Substitutions in a minibinder against nucleoid-associated protein GWN91_02670

The target is the bacterial nucleoid-associated protein GWN91_02670.

Target sequence: MFEKLKFLKDLKSQAGQLKEILANEEVEGLAAMGKVKVLMDGNQKVLEVNIDPELVSQRESLQMALAEAFNDAVEKVHNLMAEKLKEYGVPGGMDLPGM

Starting binder sequence: SEEEEAIAAVVEEFDDLEELRSILIILEYIAEKAGDEEFLEEVRKVLSIVRAAMNGGASEEEKRRVLNEAKEKLKKLFKIALKLFSQ

Structure prediction before any mutation:
């Protein structure tokens, strides 16, 4: 019981630490040659959306560029998550074979 | 059982999708290192559900439903992780 509970609580603590590491990272999704930018943190929280005024009057182009920029940001967040976990291994002192 | 009680107690501490996503990423890493292909597939299924809810467009009600669903699935994943830990 104690060892199993400690293991699970350590995993919970490590999840919190990873979340905090990711909160301090940012990625930028881009579309329309940089005229649409979506800024996200490593937990996929949208921090800012920037649209070049030139696109505001072009509804369909803006809609497509927003979708593209958002998807680009999400892909970069997923890559960032994988990189941070690989870089740090399992956060905390978990002792697993080959780790 | 005592194991099931420990699992339930820790799972109840997860209150948002961001933390659930983080634990699932950690479990994915553990499954990869252990070479446990079935565990890896199970983790990735739950991770996919959580990520879809977080990609935007989901209502707060849908996010809460996914949170509860993912927490129930996490209980099974923790049971598998405990077996790997115990050998």
């Amino acid at each position: 019981m104690f060892e199993k509970l400690k293991f699970l609580k350590d995993l919970k603590s490590q999840a919190g630490q990873l979340k905090e590491i990711l909160a301090n990272e940012e990625v930028e999704g881009l579309a329309a040659m940089g005229k649409v930018k979506v800024l996200m943190d490593g937990n996929q929280k949208v921090l800012e959306v920037n649209i070049d005024p030139e696109l505001v009057s072009q509804r369909e182009s803006l809609q497509m560029a927003l979708a593209e920029a958002f998807n680009d940001a999400v892909e970069k967040v997923h890559n960032l998550m994988a990189e941070k976990l690989k870089e740090y291994g399992v956060p905390g002192g978990m002792d697993l074979p080959g780790m | 059982s005592e194991e099931e009680e420990a699992i339930a107690a820790v799972v109840e501490e997860f209150d948002d999708l961001e933390e659930l996503r983080s634990i699932l990423i950690i479990l994915e890493y553990i499954a990869e290192k252990a070479g446990d292909e079935e565990f890896l597939e199970e983790v990735r299924k739950v991770l996919s559900i959580v990520r879809a809810a977080m990609n935007g467009g989901a209502s707060e009600e849908e996010k809460r439903r996914v949170l509860n669903e993912a927490k129930e699935k996490l209980k099974k994943l923790f049971k598998i992780a405990l077996k790997l830990f115990s050998q």

All structures here are predicted, and every binding outcome is computed from them rather than measured.

1. Relative to the starting design, changing alanine 6 to glycine and arginine 21 to leucine gives an equivalent predicted binder. Gly6 only grazes target Leu5, where alanine rested. Leu21 keeps the contact with target Met81 but cannot make arginine's hydrogen bonds to target Asn43 and Gln44, which therefore appear dispensable. The starting design remains the incumbent.

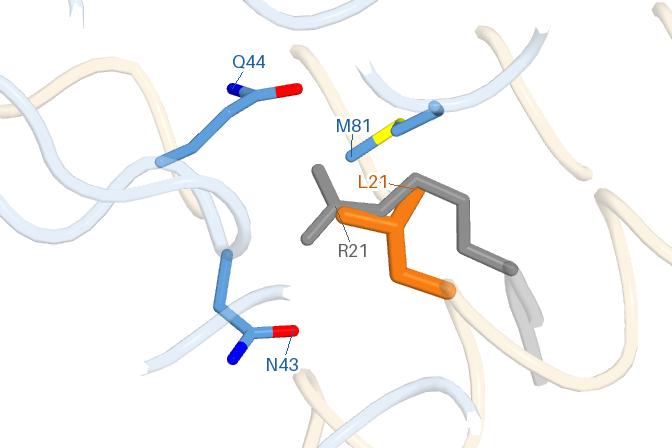
Arginine 21 to leucine near target Asn43, Gln44 and Met81, with the old side chain gray, the new one orange and target residues blue. Only one of the repeated predictions is pictured each time, with dashes for its possible hydrogen bonds; the text counts only contacts that most of the models share.

2. A variant with glutamate 2 to isoleucine, glutamate 3 to threonine and arginine 21 to lysine is set against the incumbent, and its predicted binding is indistinguishable. Ile2 still meets target Met1, while Thr3 gives up the salt bridge to target Lys4. Lys21 retains target Gln44 and Met81 but releases Asn43. Nothing is carried forward.

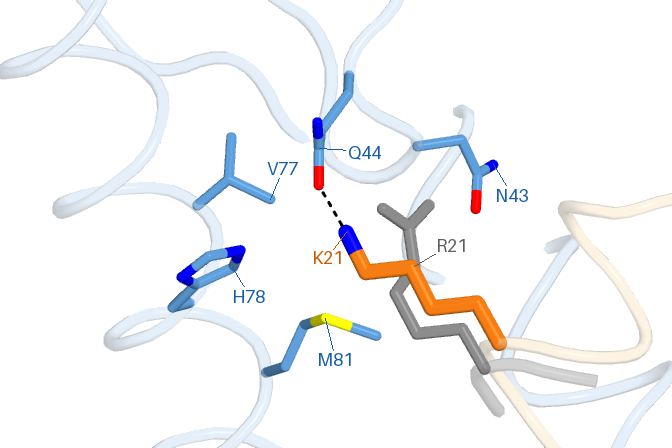
Arginine 21 to lysine beside target Asn43, Gln44 and Met81.

3. The variant with glutamate 3 to aspartate, aspartate 16 to glutamate and phenylalanine 85 to tyrosine is predicted to bind as well as the incumbent. The exchanged acids preserve their salt bridges to target Lys4 and Lys19. Tyr85 stays against target Phe7 and also reaches Leu96 and Pro97, without net benefit. The incumbent stands.

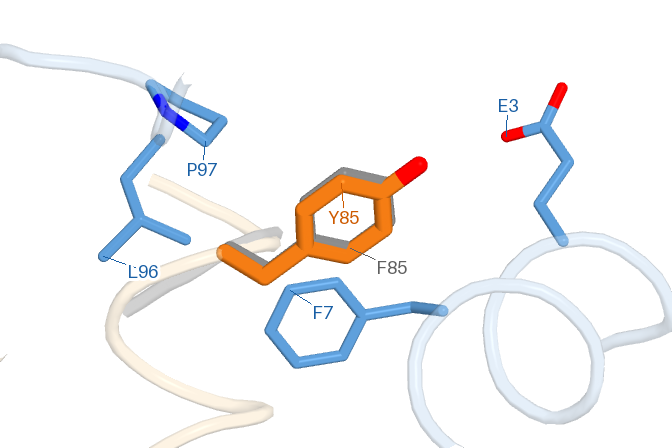
Phenylalanine 85 to tyrosine near target Phe7, Leu96 and Pro97.

4. With serine 22 to glutamate, arginine 51 to histidine and phenylalanine 85 to lysine, the predicted grip on the target loosens. Glu22 trades target Leu18 for Lys19, and the shorter His51 loses target His78. Lys85 keeps target Phe7 and adds a salt bridge to the target's Glu3. The lost contacts may outweigh that bridge, and the variant is dropped.

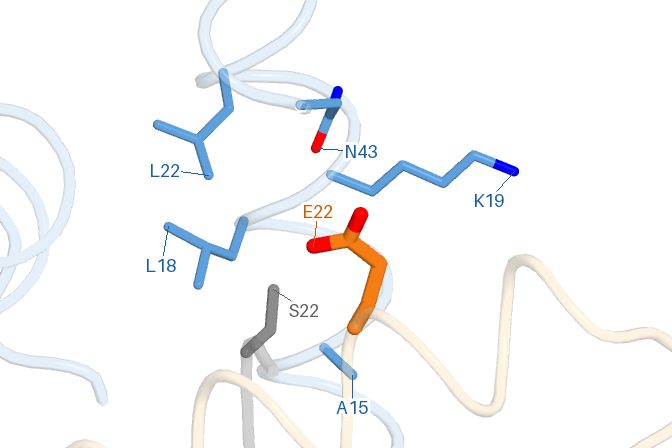
Serine 22 to glutamate among target Ala15, Leu18 and Lys19.

5. Relative to the incumbent, changing isoleucine 23 to valine and phenylalanine 85 to lysine makes a better predicted binder. Val23 still touches target Leu11 and Ala15, and Lys85 lies against target Phe7. Contacts change too little to explain the gain, but Lys85 alone now seems an unlikely cause of trial 4's decline. Both substitutions enter the new incumbent.

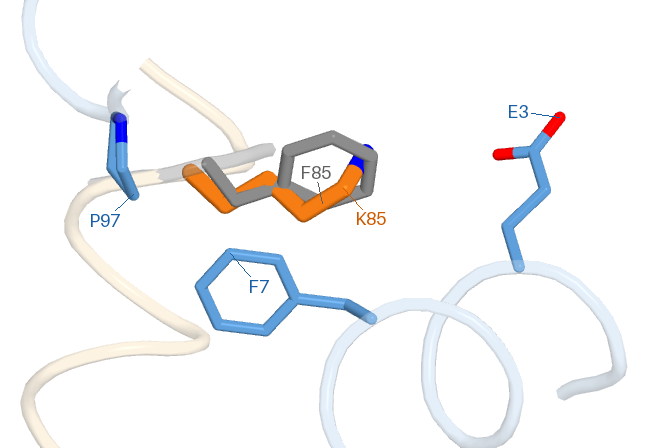
Phenylalanine 85 to lysine near target Glu3, Phe7 and Pro97.

6. Glutamate 18 to leucine with isoleucine 26 to methionine leaves predicted binding indistinguishable from the incumbent's. Leu18 keeps target Lys19 and adds Asn43. Met26 holds target Gln14 and Ala15, exchanging Leu18 and Val90 for Leu11. A flexible hydrophobic chain seems to be accommodated here, but neither substitution is kept.

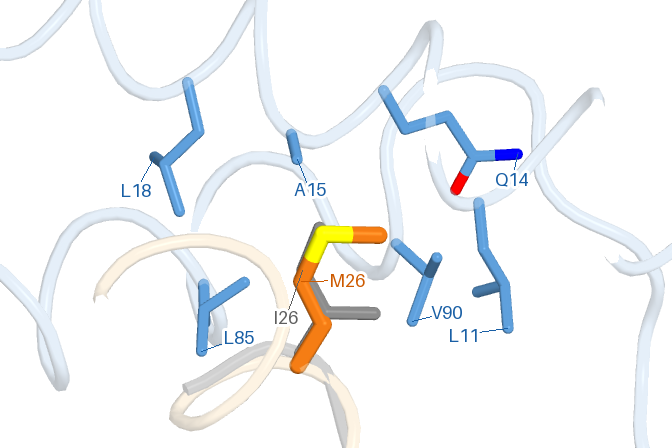
Isoleucine 26 to methionine among target Leu11, Gln14, Ala15 and Leu18.

7. The variant with glutamate 12 to glycine, serine 22 to alanine and serine 86 to aspartate is an equivalent binder in the prediction. Binder position 12 has no stable target contact either way, and Asp86 only brushes target Lys4. Ala22 sits against target Ala15 and Leu18 as serine did, suggesting that small size matters more than the hydroxyl. The incumbent stays.

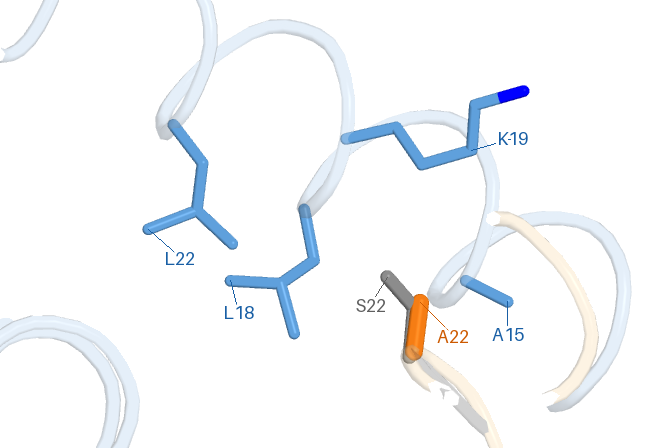
Serine 22 to alanine beside target Ala15 and Leu18.

8. With phenylalanine 78 to glutamate and lysine 85 to leucine, the modelled grip loosens sharply. Phe78 covered target Leu8 and Leu11, whereas Glu78 reaches only Leu8 and brings a charge to a hydrophobic surface. Leu85 keeps target Phe7 and adds Leu96, so Glu78 is the likelier cause. Both are discarded.

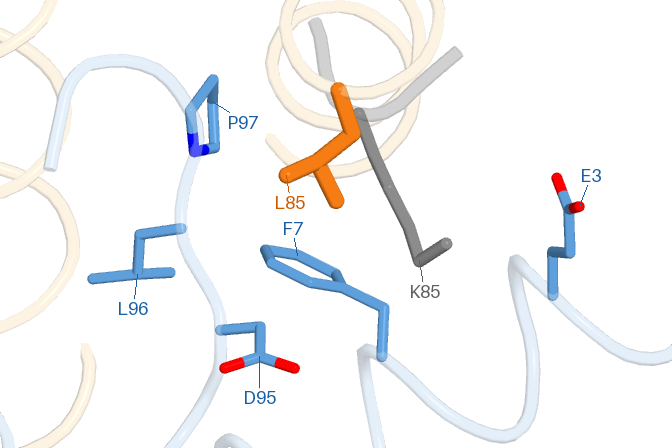
Lysine 85 to leucine near target Phe7 and Leu96.

9. Changing serine 22 to glutamate, isoleucine 26 to phenylalanine and lysine 33 to arginine makes a poorer predicted binder than the incumbent. Glu22 leaves target Ala15 and Leu18 for a salt bridge with Lys19, while binder Asp16 loses its own bridge to that lysine. Phe26 trades target Val90 for Pro91, and Arg33 adds target Leu96 and a hydrogen bond to the Gly98 backbone. The pose shifts, perhaps to accommodate the bulk at 22 and 26. The incumbent is retained.

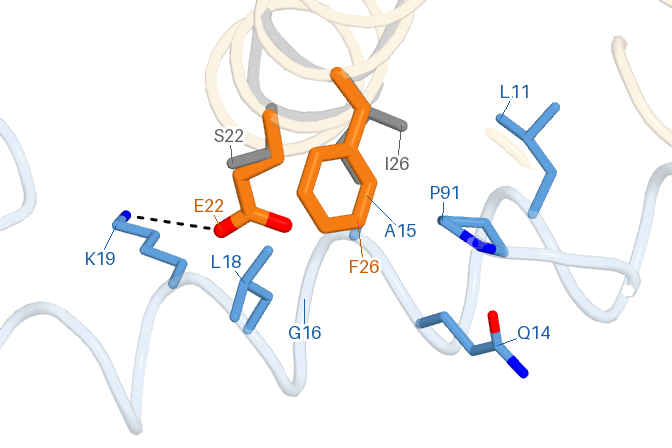
Isoleucine 26 to phenylalanine and serine 22 to glutamate near target Ala15, Leu18 and Lys19, with the old binder laid onto the new pose.

10. A variant with glutamate 2 to methionine and valine 10 to lysine matches the incumbent in predicted binding. Met2 scarcely reaches target Met1, and Lys10 keeps target Leu8 but not Lys9. The salt bridges from binder Glu13 and Asp16 disappear as other contacts form, so neither bridge looks essential. The variant is set aside.

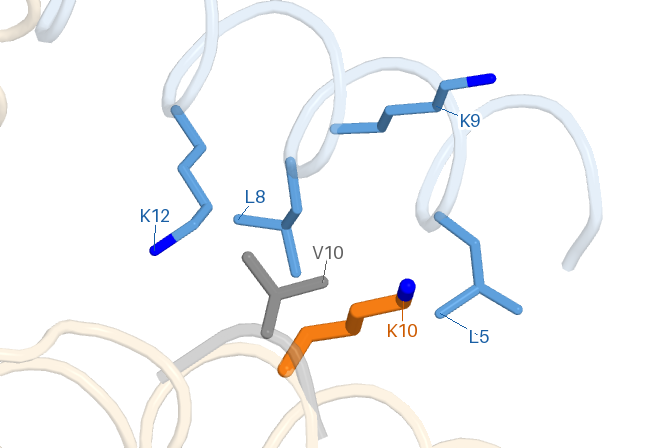
Valine 10 to lysine near target Leu8 and Lys9.

11. The variant with alanine 6 to methionine, arginine 21 to serine and isoleucine 25 to valine is a stronger predicted binder than the incumbent. Alanine touched only target Leu5, whereas Met6 spreads across Met1, Lys4, Leu5 and Leu8. Ser21 gives up the hydrogen bonds to target Asn43 and Gln44, and Val25 keeps target Met81. Broader hydrophobic coverage by Met6 is a plausible cause, though it is not tested alone. This variant becomes the incumbent.

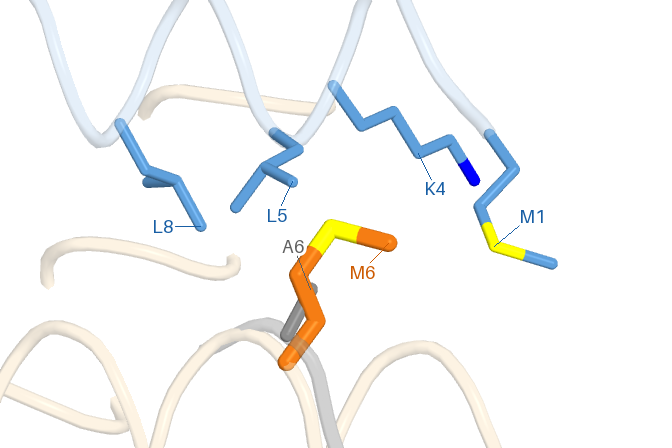
Alanine 6 to methionine against target Met1, Lys4, Leu5 and Leu8.

12. With glutamate 3 to tryptophan, isoleucine 26 to tryptophan and arginine 51 to leucine, the predicted grip loosens greatly. Trp3 forfeits the salt bridge to target Lys4. Trp26 extends to target Leu85, Gly89 and Pro91, but Leu51 abandons the hydrogen bond to target His78 and settles against Gln44. Binder Met6 also loses target Lys4 and Leu8. The added aromatic surface does not appear to compensate, and the incumbent holds.

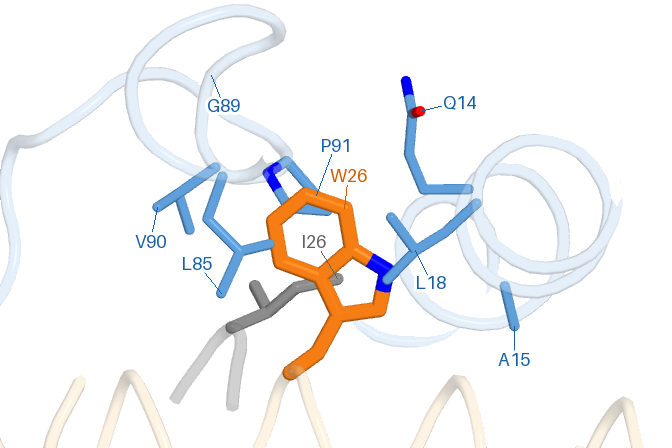
Isoleucine 26 to tryptophan near target Gln14, Leu18, Leu85 and Pro91.

13. Relative to the incumbent, changing glutamate 13 to leucine, aspartate 16 to valine and arginine 51 to leucine makes a far poorer predicted binder. The variant cannot be placed reliably on the target, so its contacts are unknown. It lacks the groups that paired with target Lys9, Lys19 and His78, and losing them together may be too costly. It is discarded.

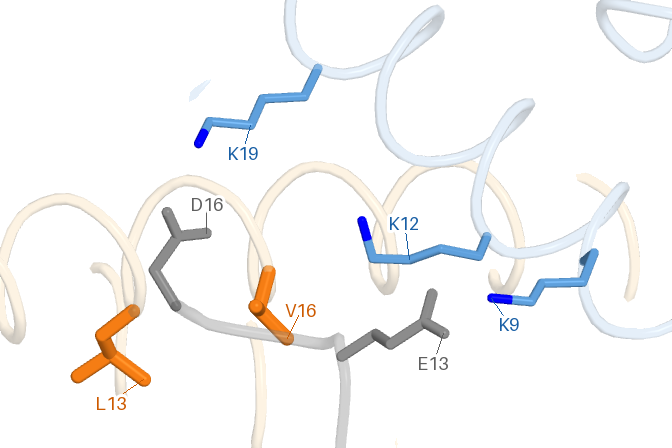
Aspartate 16 to valine and glutamate 13 to leucine near target Lys9, Lys12 and Lys19, with the variant laid onto the earlier design's pose.

14. A variant with phenylalanine 14 to tyrosine, leucine 27 to phenylalanine and arginine 51 to histidine is set against the incumbent, and its predicted binding is inferior. Tyr14 and Phe27 keep their respective contacts with target Lys12 and Leu11. His51 moves from target His78 to Gln44. Every replacement of Arg51 so far accompanies a decline, suggesting that its long, hydrogen-bonding side chain matters. The incumbent is unchanged.

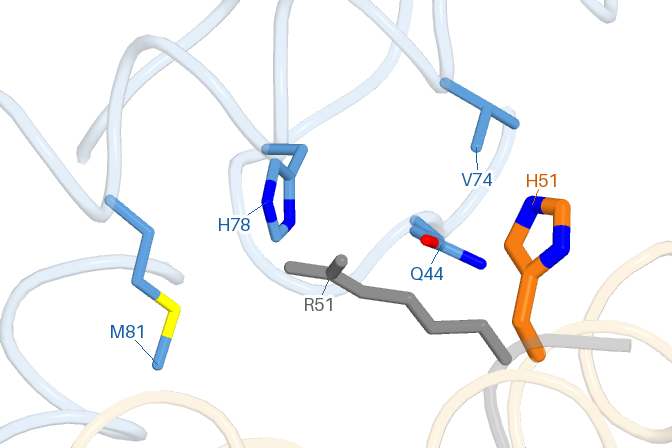
Arginine 51 to histidine near target Gln44 and His78.

15. The variant with glutamate 2 to leucine and phenylalanine 14 to glutamine is a weaker predicted binder. Leu2 keeps target Met1, but Gln14 only skims target Lys12, whose hydrocarbon stem offers a surface for a phenyl ring. Earlier changes at binder position 2 were tolerated, which points toward Gln14. Neither substitution is retained.

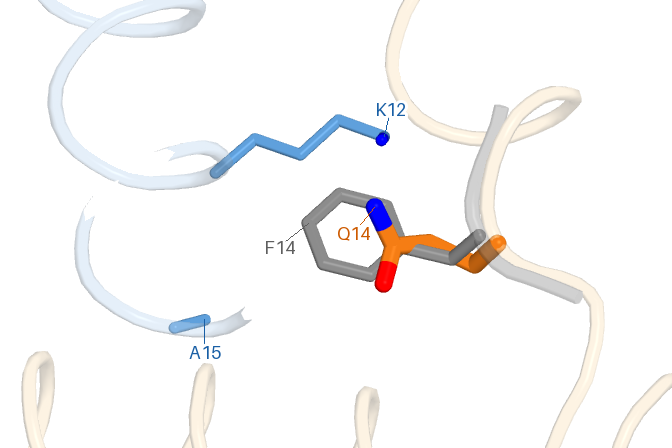
Phenylalanine 14 to glutamine near target Lys12 and Ala15.

16. With valine 25 to leucine, tyrosine 29 to serine and lysine 33 to arginine, the modelled grip neither tightens nor loosens. Leu25 adds target Leu18 to Met81, and Arg33 reaches target Leu96 and Met99. Ser29 largely surrenders tyrosine's contacts with target Leu85 and Val90, and binder Arg51 loses its hydrogen bond to target His78. Gains and losses may cancel. The incumbent stays.

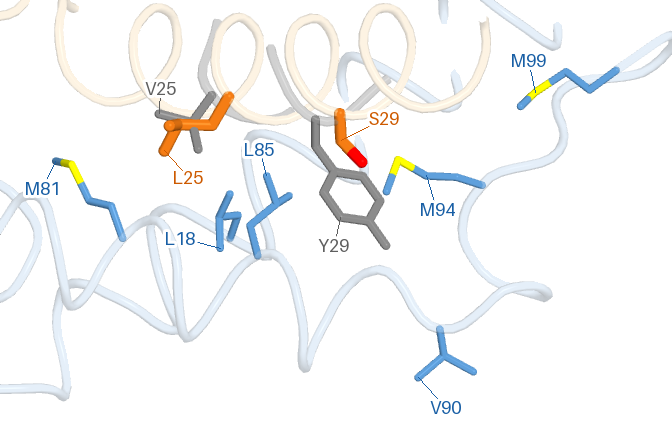
Valine 25 to leucine and tyrosine 29 to serine near target Leu18, Met81, Leu85 and Val90.

17. Changing phenylalanine 14 to arginine and leucine 82 to methionine makes a poorer predicted binder than the incumbent. Met82 preserves leucine's contacts with target Lys4, Phe7 and Leu8. Arg14 has no stable target contact, and binder Glu19 loses its salt bridge to target Lys12. Losing the ring beside that lysine is the likelier problem, perhaps aggravated by charge repulsion. The variant is dropped.

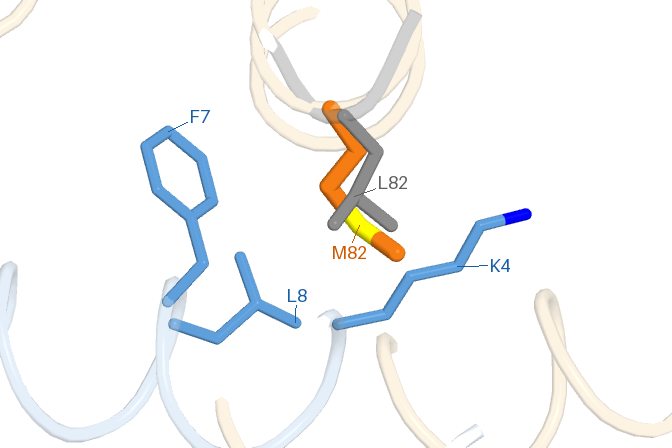
Leucine 82 to methionine against target Lys4, Phe7 and Leu8.

18. A variant with glutamate 13 to aspartate, isoleucine 26 to valine and methionine 54 to glutamate is far inferior to the incumbent in predicted binding. The shorter Asp13 loses the salt bridge to target Lys9. Val26 leaves target Gln14 and Leu18 for Val90, and Glu54 hardly reaches target Gln44, where methionine rested. Each substitution gives something up, so none can be singled out, and none is kept.

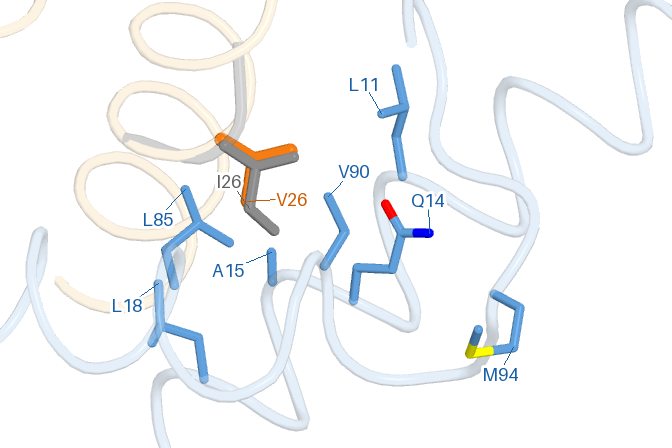
Isoleucine 26 to valine near target Gln14, Leu18 and Val90.

19. The variant with serine 21 to arginine and serine 22 to alanine is predicted to be equivalent to the incumbent. Arg21 restores hydrogen bonds to target Asn43 and Gln44, while Ala22 keeps target Ala15 but loses Leu18. These bonds again seem to matter little, which argues against Ser21 driving the gain in trial 11. The incumbent stands.

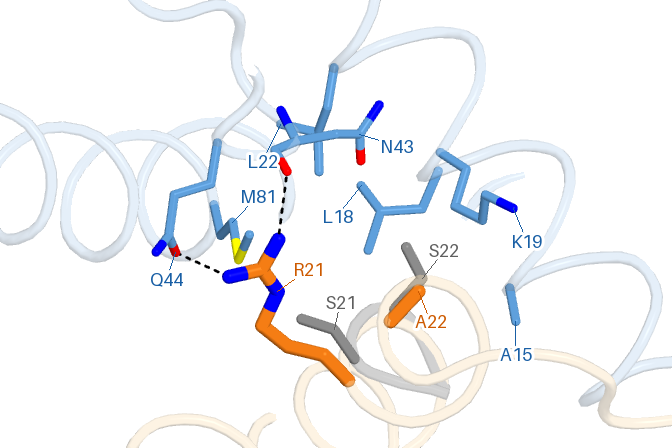
Serine 22 to alanine and serine 21 to arginine near target Ala15, Leu18, Asn43 and Gln44.

The best design is the trial 11 variant, with a confidently modelled interface and far better predicted binding than the start. It carries alanine 6 to methionine, arginine 21 to serine, isoleucine 23 to valine, isoleucine 25 to valine and phenylalanine 85 to lysine.

Final binder sequence: SEEEEMIAAVVEEFDDLEELSSVLVILEYIAEKAGDEEFLEEVRKVLSIVRAAMNGGASEEEKRRVLNEAKEKLKKLFKIALKLKSQ

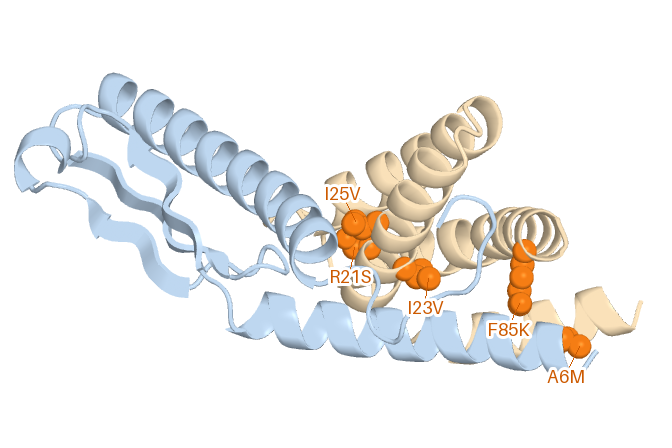
The whole final complex, with the target pale blue, the binder pale orange and side chains that differ from the start as orange spheres.

The predictions favor hydrophobic coverage of the target's first helix: binder Met6 across target Met1, Leu5 and Leu8, Phe78 against target Leu8 and Leu11, and Leu82 against target Phe7 and Leu8. Along the binder's second helix, they favor serine or alanine at 22, facing target Ala15, and isoleucine or methionine at 26, beside target Gln14. Valine suffices at 23 and 25. They also favor binder Phe14 against target Lys12, Arg51 reaching target His78, and acids facing the target's lysines, although individual salt bridges can be spared. Binder position 21 accepts varied side chains.

The substitutions to avoid, judging by the predictions, are a charge at 78, glutamate at 22, aromatics or valine at 26, and replacements of Glu13, Phe14 or Arg51. Every substitution was tested in combination, so each of these preferences remains an inference.